Scientist: A tyrosine sits near the end of a helix in our target, the 4a-hydroxytetrahydrobiopterin dehydratase of an Armatimonadota bacterium. The binder facing it is a nanobody, numbered sequentially rather than by an antibody scheme.

The target reads: MMTCLSEDEATTRLQGLPGWRICEEGIRKTYAFRSFREAIEFTQAVAEIAEAYKHVPLIEIRRNEVTITFPPQGGCGISDLDIALATHMDLAQE

The starting nanobody reads: QVQLQESGGGLVQAGGSLRLSCAASGSDVSGKFMGWYRQAPGKQREFVAISDDESAVYAGSVKGRFTISRDNAKNTVYLQMNSLEPEDTAVYYCNVFLDLELYWGQGTQVTVSA

Folding the sequences together gives this model.
Amino acid sequence: MMTCLSEDEATTRLQGLPGWRICEEGIRKTYAFRSFREAIEFTQAVAEIAEAYKHVPLIEIRRNEVTITFPPQGGCGISDLDIALATHMDLAQE
Amino acid sequence: QVQLQESGGGLVQAGGSLRLSCAASGSDVSGKFMGWYRQAPGKQREFVAISDDESAVYAGSVKGRFTISRDNAKNTVYLQMNSLEPEDTAVYYCNVFLDLELYWGQGTQVTVSA
Repeated sequence: MMTCLSEDEATTRLQGLPGWRICEEGIRKTYAFRSFREAIEFTQAVAEIAEAYKHVPLIEIRRNEVTITFPPQGGCGISDLDIALATHMDLAQE
Repeated sequence: QVQLQESGGGLVQAGGSLRLSCAASGSDVSGKFMGWYRQAPGKQREFVAISDDESAVYAGSVKGRFTISRDNAKNTVYLQMNSLEPEDTAVYYCNVFLDLELYWGQGTQVTVSA
């Protein structure tokens, strides 16, 4: 179900997703929270959504910050699923 | 461009049930990720359920009480809400992820009285 995006498509779509950046490891964003508990609650929401999309990111929790990375995989640098999950994760932080 | 229209909201007493519908027009949504979010007054919009034809995932607060389903022939997704509690009072929004964007309906009000 995964569709690879060109660099131009990915760049265009990420303009609508503040804080998401293209890097060597794929696309990445760090979310900051008021407390460790909030960071954990966000991570739980991420896990639920990732399972629904069958597309699991790399997750790093550093105290009150959560860094989400969607690495290149399946021959894709950036995929439509990366964008879908990034969109839902921004909603989950709200 | 896809358009989503929710219906089926209303006033119900605690313990009751409602079934929400979300009809899509303008594009075929078969196989796409569709879901439900809700927003209570003064709160952030929160995830309720997501489905992709094969599976469904639910927020912990509604698991076991709500069921998402769909009828692809009618281009429609449903949310069956059972054992409703006053805390379920919110505007419920349907969404679909299509063409790299998340599209939303206008929402339908659900009010659960004690």

Colleague: That tyrosine is Y53, on a mostly helical surface. Every structure and outcome here is computed, and none is confirmed by experiment.

Scientist: Which way does binding move with F33I and D99W in the nanobody?

Colleague: Downward, by prediction. F33 in CDR1 rests against the target's Y53, and the backbone of D99 in CDR3 hydrogen-bonds to the target's R13. The mutant has no reliable placement. Losing an aromatic ring or adding a bulky one could be responsible, so the starting design remains the current lead.

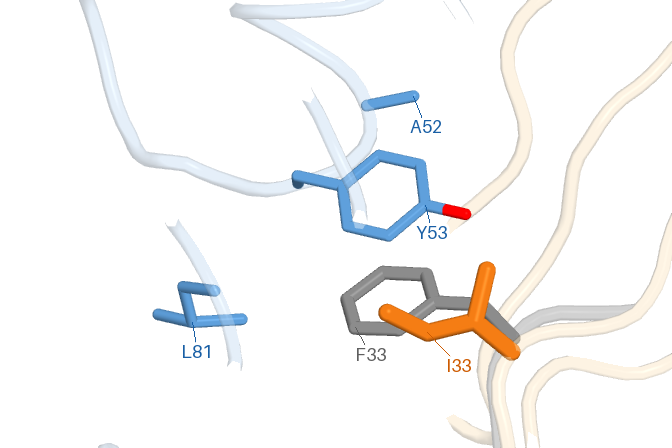
F33I is shown near the target's A52, Y53 and L81, with the old side chain gray, the new one orange and target residues blue. In every panel, a dashed line is a polar contact in that particular model; the description keeps to bonds found in a majority of the models.

Scientist: Are S55G and V57L favourable?

Colleague: They are predicted to be strongly unfavourable. In CDR2, S55 grazes the target's K54 and V57 lies against its A52. The mutant cannot be docked with confidence. Leucine may be too long there, or glycine may loosen the loop.

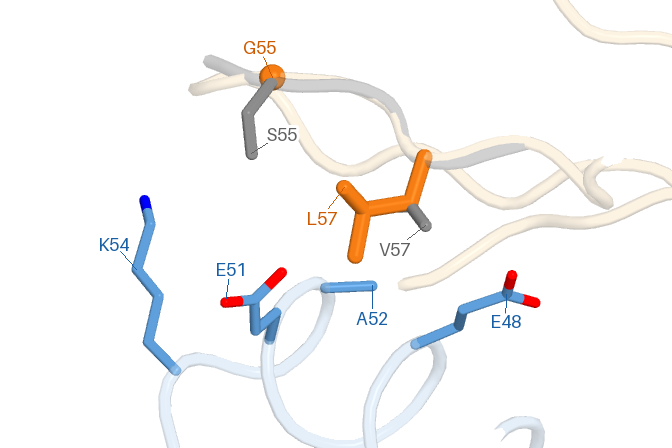
S55G and V57L are laid onto the earlier pose near the target's E48, E51, A52 and K54.

Scientist: Is V57S with Y58F an upgrade?

Colleague: Yes, a predicted upgrade, and it becomes the current lead. Serine keeps valine's contact with the target's A52, while next door in CDR2, F58 gives up tyrosine's faint touch on the target's E48. A small polar side chain may suit position 57, but the contacts don't separate the two mutations.

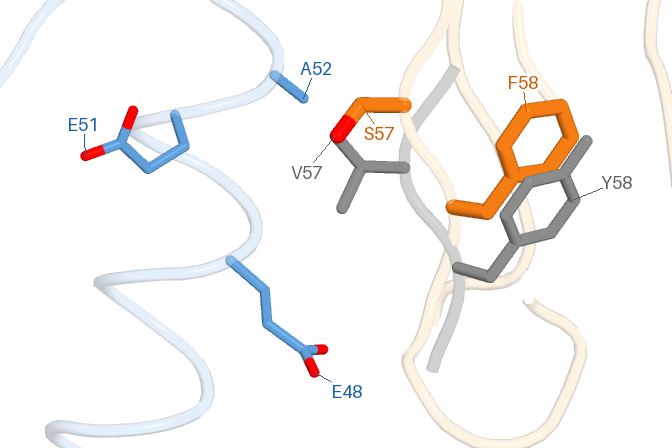
V57S and Y58F are shown with the target's E48, E51 and A52.

Scientist: What direction does binding take with F33M and I50Y?

Colleague: Upward, in the prediction. Here F33 contacts the target's Y53 and L81, and methionine keeps both while also reaching A84. In CDR2, Y50 covers the target's A52 and Y53, as isoleucine does. A flexible chain and a broad ring plausibly fill this hydrophobic patch better, though neither can take sole credit. Both join the current lead.

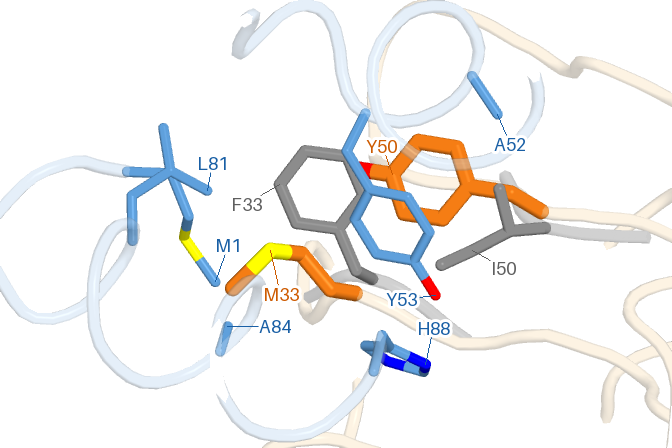
F33M and I50Y are shown with the target's M1, A52, Y53, L81, A84 and H88.

Scientist: Do D52R and E101Q favour binding?

Colleague: They are expected to hurt badly, leaving no dependable pose. Neither D52 in CDR2 nor E101 in CDR3 has a stable partner in the current lead, so contacts don't explain it. In the starting design, though, they pair with the target's K54 and R13 respectively, so removing negative charge near those residues may matter.

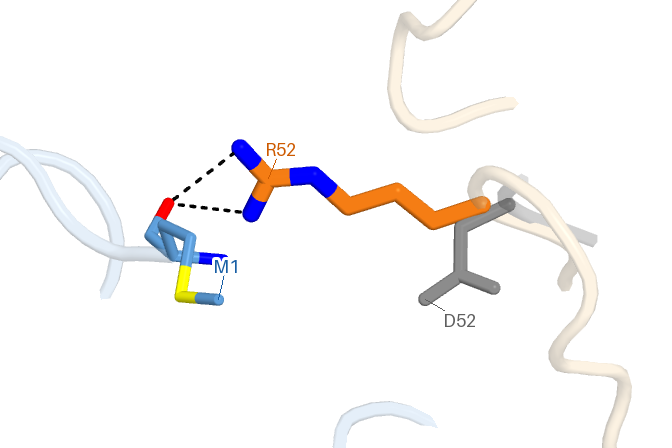
D52R is shown with the target's M1.

Scientist: Would G31I with N95R improve on the current lead?

Colleague: No, it is a large predicted downgrade, with the binding position uncertain. G31 in CDR1 makes no lasting contact, and N95 in CDR3 only brushes the target's Y53 and H88. Arginine might crowd those rings, or isoleucine might distort a loop that relies on glycine.

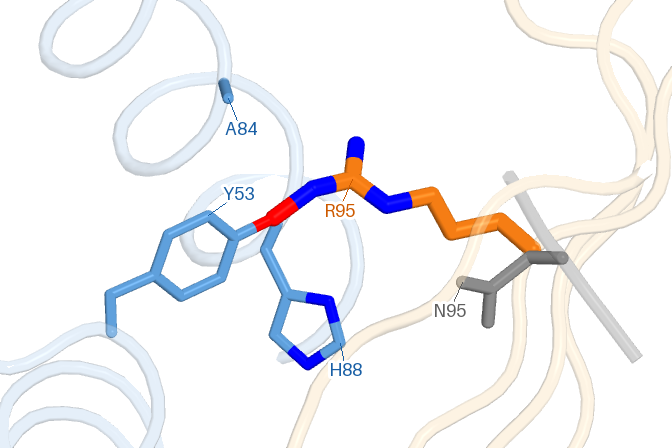
N95R is shown with the target's Y53, A84 and H88.

Scientist: Where do Y50N and A59R take binding?

Colleague: Steeply downward, as modelled, and no clear pose emerges. Y50 covers the target's A52 and Y53, which a short polar asparagine probably cannot do. A59 in CDR2 skims the target's E48, and arginine there, despite its complementary charge, does not rescue the mutant.

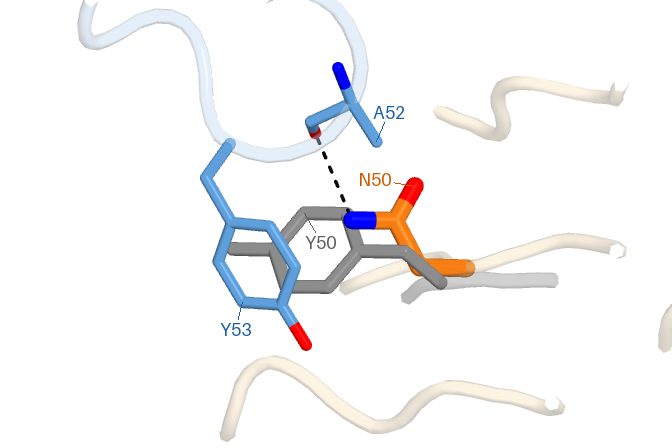
Y50N is shown with the target's A52 and Y53.

Scientist: Are S57D and D99E favourable or unfavourable?

Colleague: Very unfavourable, by prediction, with no trustworthy docking. In the current lead, S57 touches the target's A52 and hydrogen-bonds to its backbone, while D99 has no steady partner. Aspartate normally cannot donate a hydrogen bond as serine does, which may contribute.

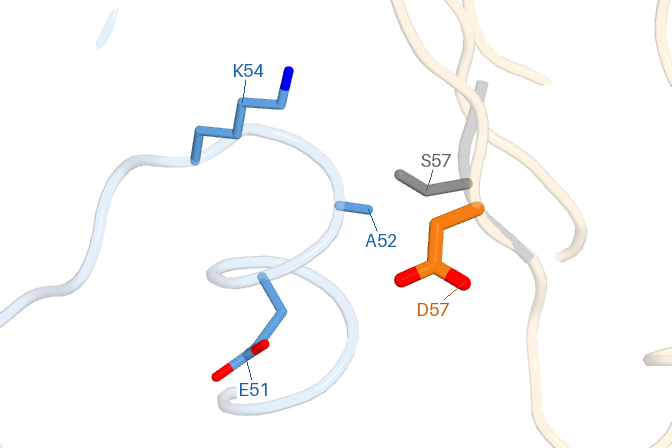
S57D is shown with the target's E51, A52 and K54.

Scientist: Is F97M with L102Y a step up?

Colleague: No, it is computed to be a big step down. In CDR3, F97 lies against the target's D80, I83 and A84, and L102 against T87 and H88 further along that helix. The mutant finds no settled pose, perhaps because reshaping these side chains spoils their fit to the helix.

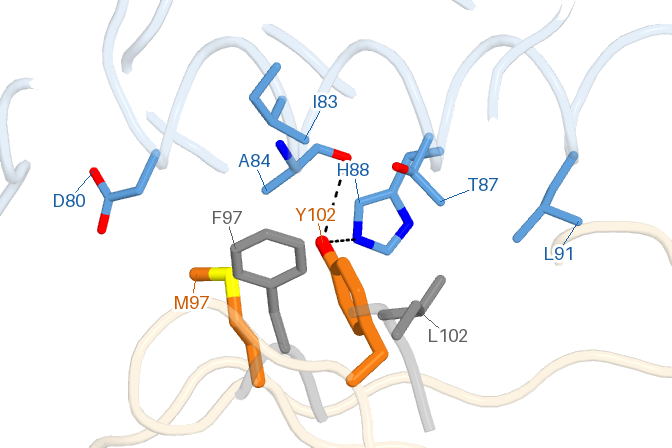
F97M and L102Y are shown with the target's D80, I83, A84, T87, H88 and L91.

Scientist: How does binding shift with S55T and S57R?

Colleague: It is predicted to deteriorate sharply. In this lead, S55 hydrogen-bonds to the target's K54, and S57 to the backbone of A52. The mutant's placement is unresolved. Threonine keeps a hydroxyl, whereas arginine brings bulk and positive charge near a lysine, but either could be at fault.

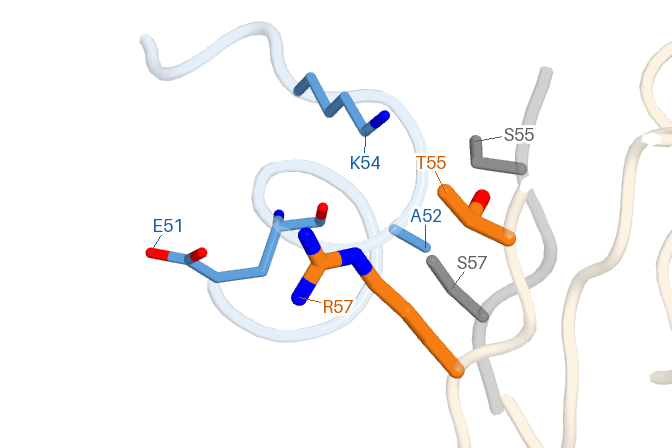
S55T and S57R are shown with the target's E51, A52 and K54.

Scientist: Do A56T and F58V help or hurt?

Colleague: They are predicted to help, and both enter the current lead. Neither CDR2 position holds a steady target contact before or after. Elsewhere, the nanobody's F47 gains contact with the target's E48 and E101 regains its salt bridge to R13, while S57 loses its hydrogen bond to A52. That suggests an indirect effect, perhaps a small shift in how the nanobody sits.

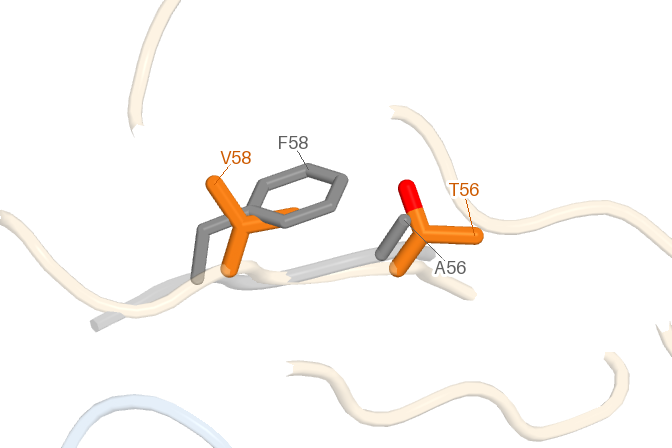
A56T and F58V are shown, with no target residue close enough to be drawn.

Scientist: Is S55Y with F97Y an upgrade?

Colleague: No, a major downgrade in the prediction, without a credible pose. S55 now only grazes the target's K54, while F97 still meets D80, I83 and A84. An added hydroxyl may not suit that largely nonpolar spot, or a ring at 55 may be too big.

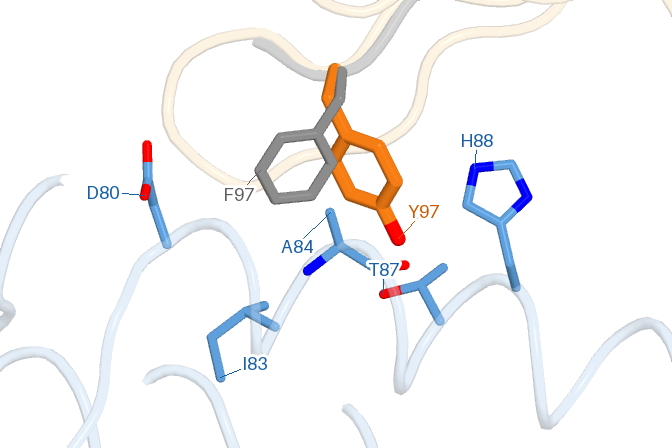
F97Y is laid onto the earlier pose near the target's D80, I83, A84, T87 and H88.

Scientist: Does binding rise or fall with D52E and A59F?

Colleague: Predicted binding falls a long way, and the pose becomes uncertain. The nanobody's D52 has no stable contact and A59 only skims the target's E48, so contacts say little. The charge is preserved, which leaves added size as a possible cause.

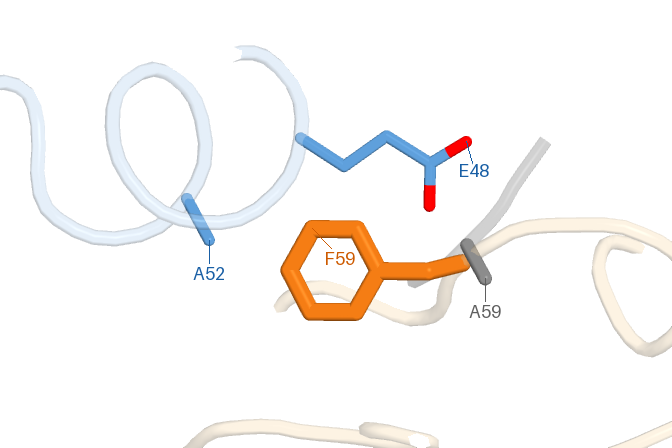
A59F is shown with the target's E48 and A52.

Scientist: Are S57I and N95S favourable?

Colleague: They are modelled as highly unfavourable, with no firm placement. S57 sits against the target's A52, and N95 lightly touches its H88. Isoleucine joins leucine, aspartate and arginine among the residues at 57 in poorer mutants. That hints at limited room, though each comes with a second mutation.

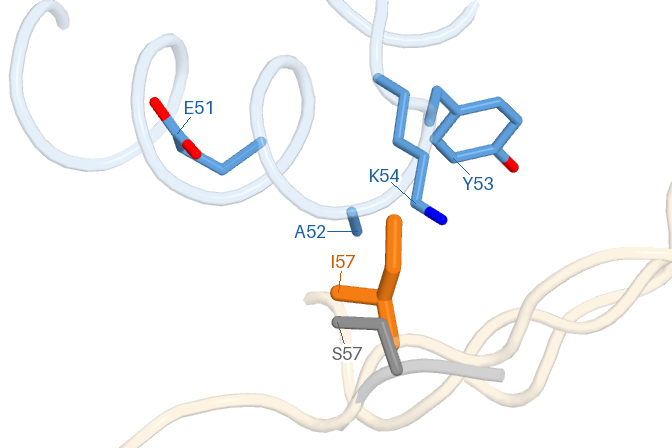
S57I is laid onto the earlier pose near the target's E51, A52, Y53 and K54.

Scientist: Does S55I with F97M beat the current lead?

Colleague: No, it is expected to fall far behind, and its docking is unreliable. S55 has just its light touch on the target's K54, whereas F97 spans D80, I83 and A84. F97M fares badly with two different partners, which casts suspicion on losing the ring without proving it.

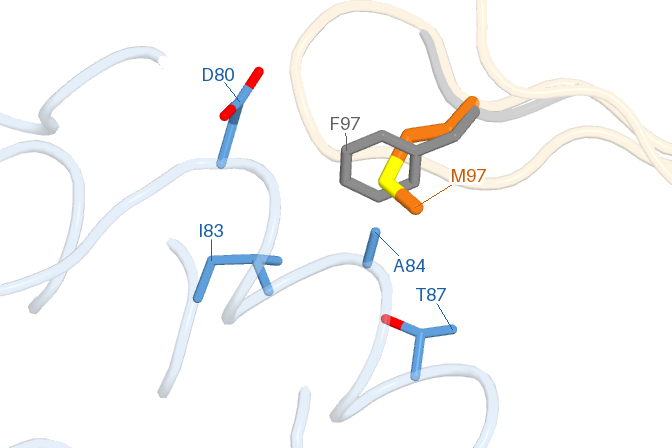
F97M is laid onto the earlier pose near the target's D80, I83, A84 and T87.

Scientist: Which way does binding go with F97L and L100N?

Colleague: Far downward, by prediction, with no convincing pose. Beside F97, L100 in CDR3 nestles against the target's L5, R13 and D80, and its backbone hydrogen-bonds to R13. Shrinking one side chain and making the other polar probably weakens the loop's hydrophobic grip.

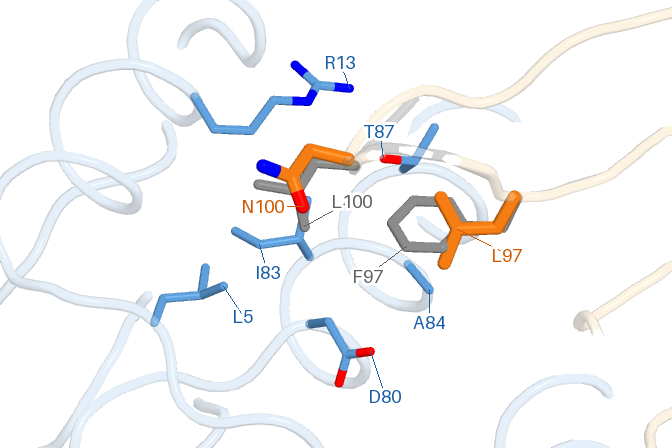
F97L and L100N are laid onto the earlier pose near the target's L5, R13, D80, I83, A84 and T87.

Scientist: Is S55D with L100I favourable?

Colleague: It is predicted to be markedly unfavourable. D55 turns serine's faint contact with the target's K54 into a salt bridge. I100 still touches the target's R13 and picks up I83, but loses L5, D80 and the backbone hydrogen bond. The nanobody's M33 also loses A84, and E101 its bridge to R13. Branching closer to the backbone may unseat CDR3, costing more than the new bridge returns.

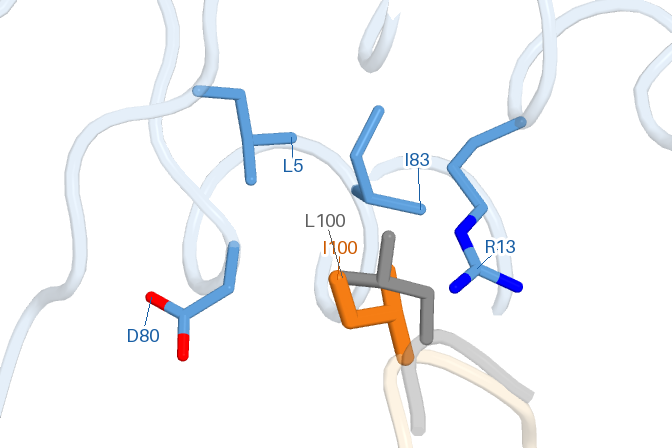
L100I is shown with the target's L5, R13, D80 and I83.

Scientist: Which design comes out best overall?

Colleague: The one carrying F33M, I50Y, A56T, V57S and Y58V, the last by way of phenylalanine. It has a confidently modelled interface and is predicted to bind far better than the start.

Its sequence is: QVQLQESGGGLVQAGGSLRLSCAASGSDVSGKMMGWYRQAPGKQREFVAYSDDESTSVAGSVKGRFTISRDNAKNTVYLQMNSLEPEDTAVYYCNVFLDLELYWGQGTQVTVSA

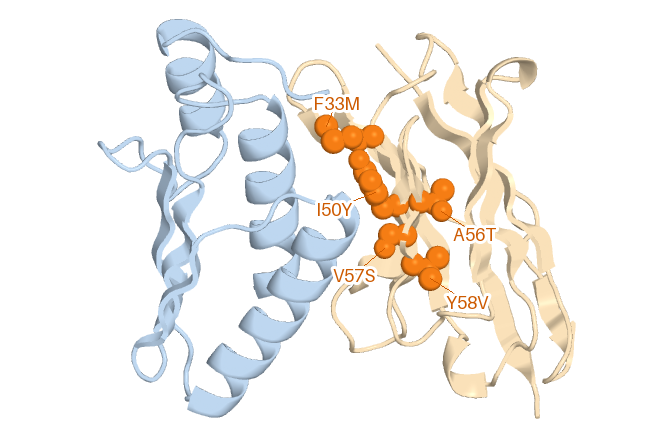
The final complex shows the target in pale blue and the nanobody in pale orange, with side chains that differ from the start as orange spheres.

Scientist: So what does this target want from a binder?

Colleague: The predictions favour hydrophobic cover for its helices. The nanobody's M33 and Y50 meet the target's Y53, with the flexible methionine reaching L81 and A84 and the tyrosine ring covering A52. In CDR3 they favour phenylalanine at 97 against I83 and A84, leucine at 100 against L5 and R13, and leucine at 102 against T87 and H88.

The framework contributes too: Y37 hydrogen-bonds to the target's H88, Y37 and W104 cover L91, and F47 lies on E48, I49 and A52. At the edges, the nanobody's E101 pairs with the target's R13, and its R45 with E94.

The predictions also favour small serines at 55 and 57, and disfavour mutants that add bulk at 57 or 59, replace F97 or L100, or gain a salt bridge while losing packing. Since the mutations all come in pairs, each preference for a single position remains an inference.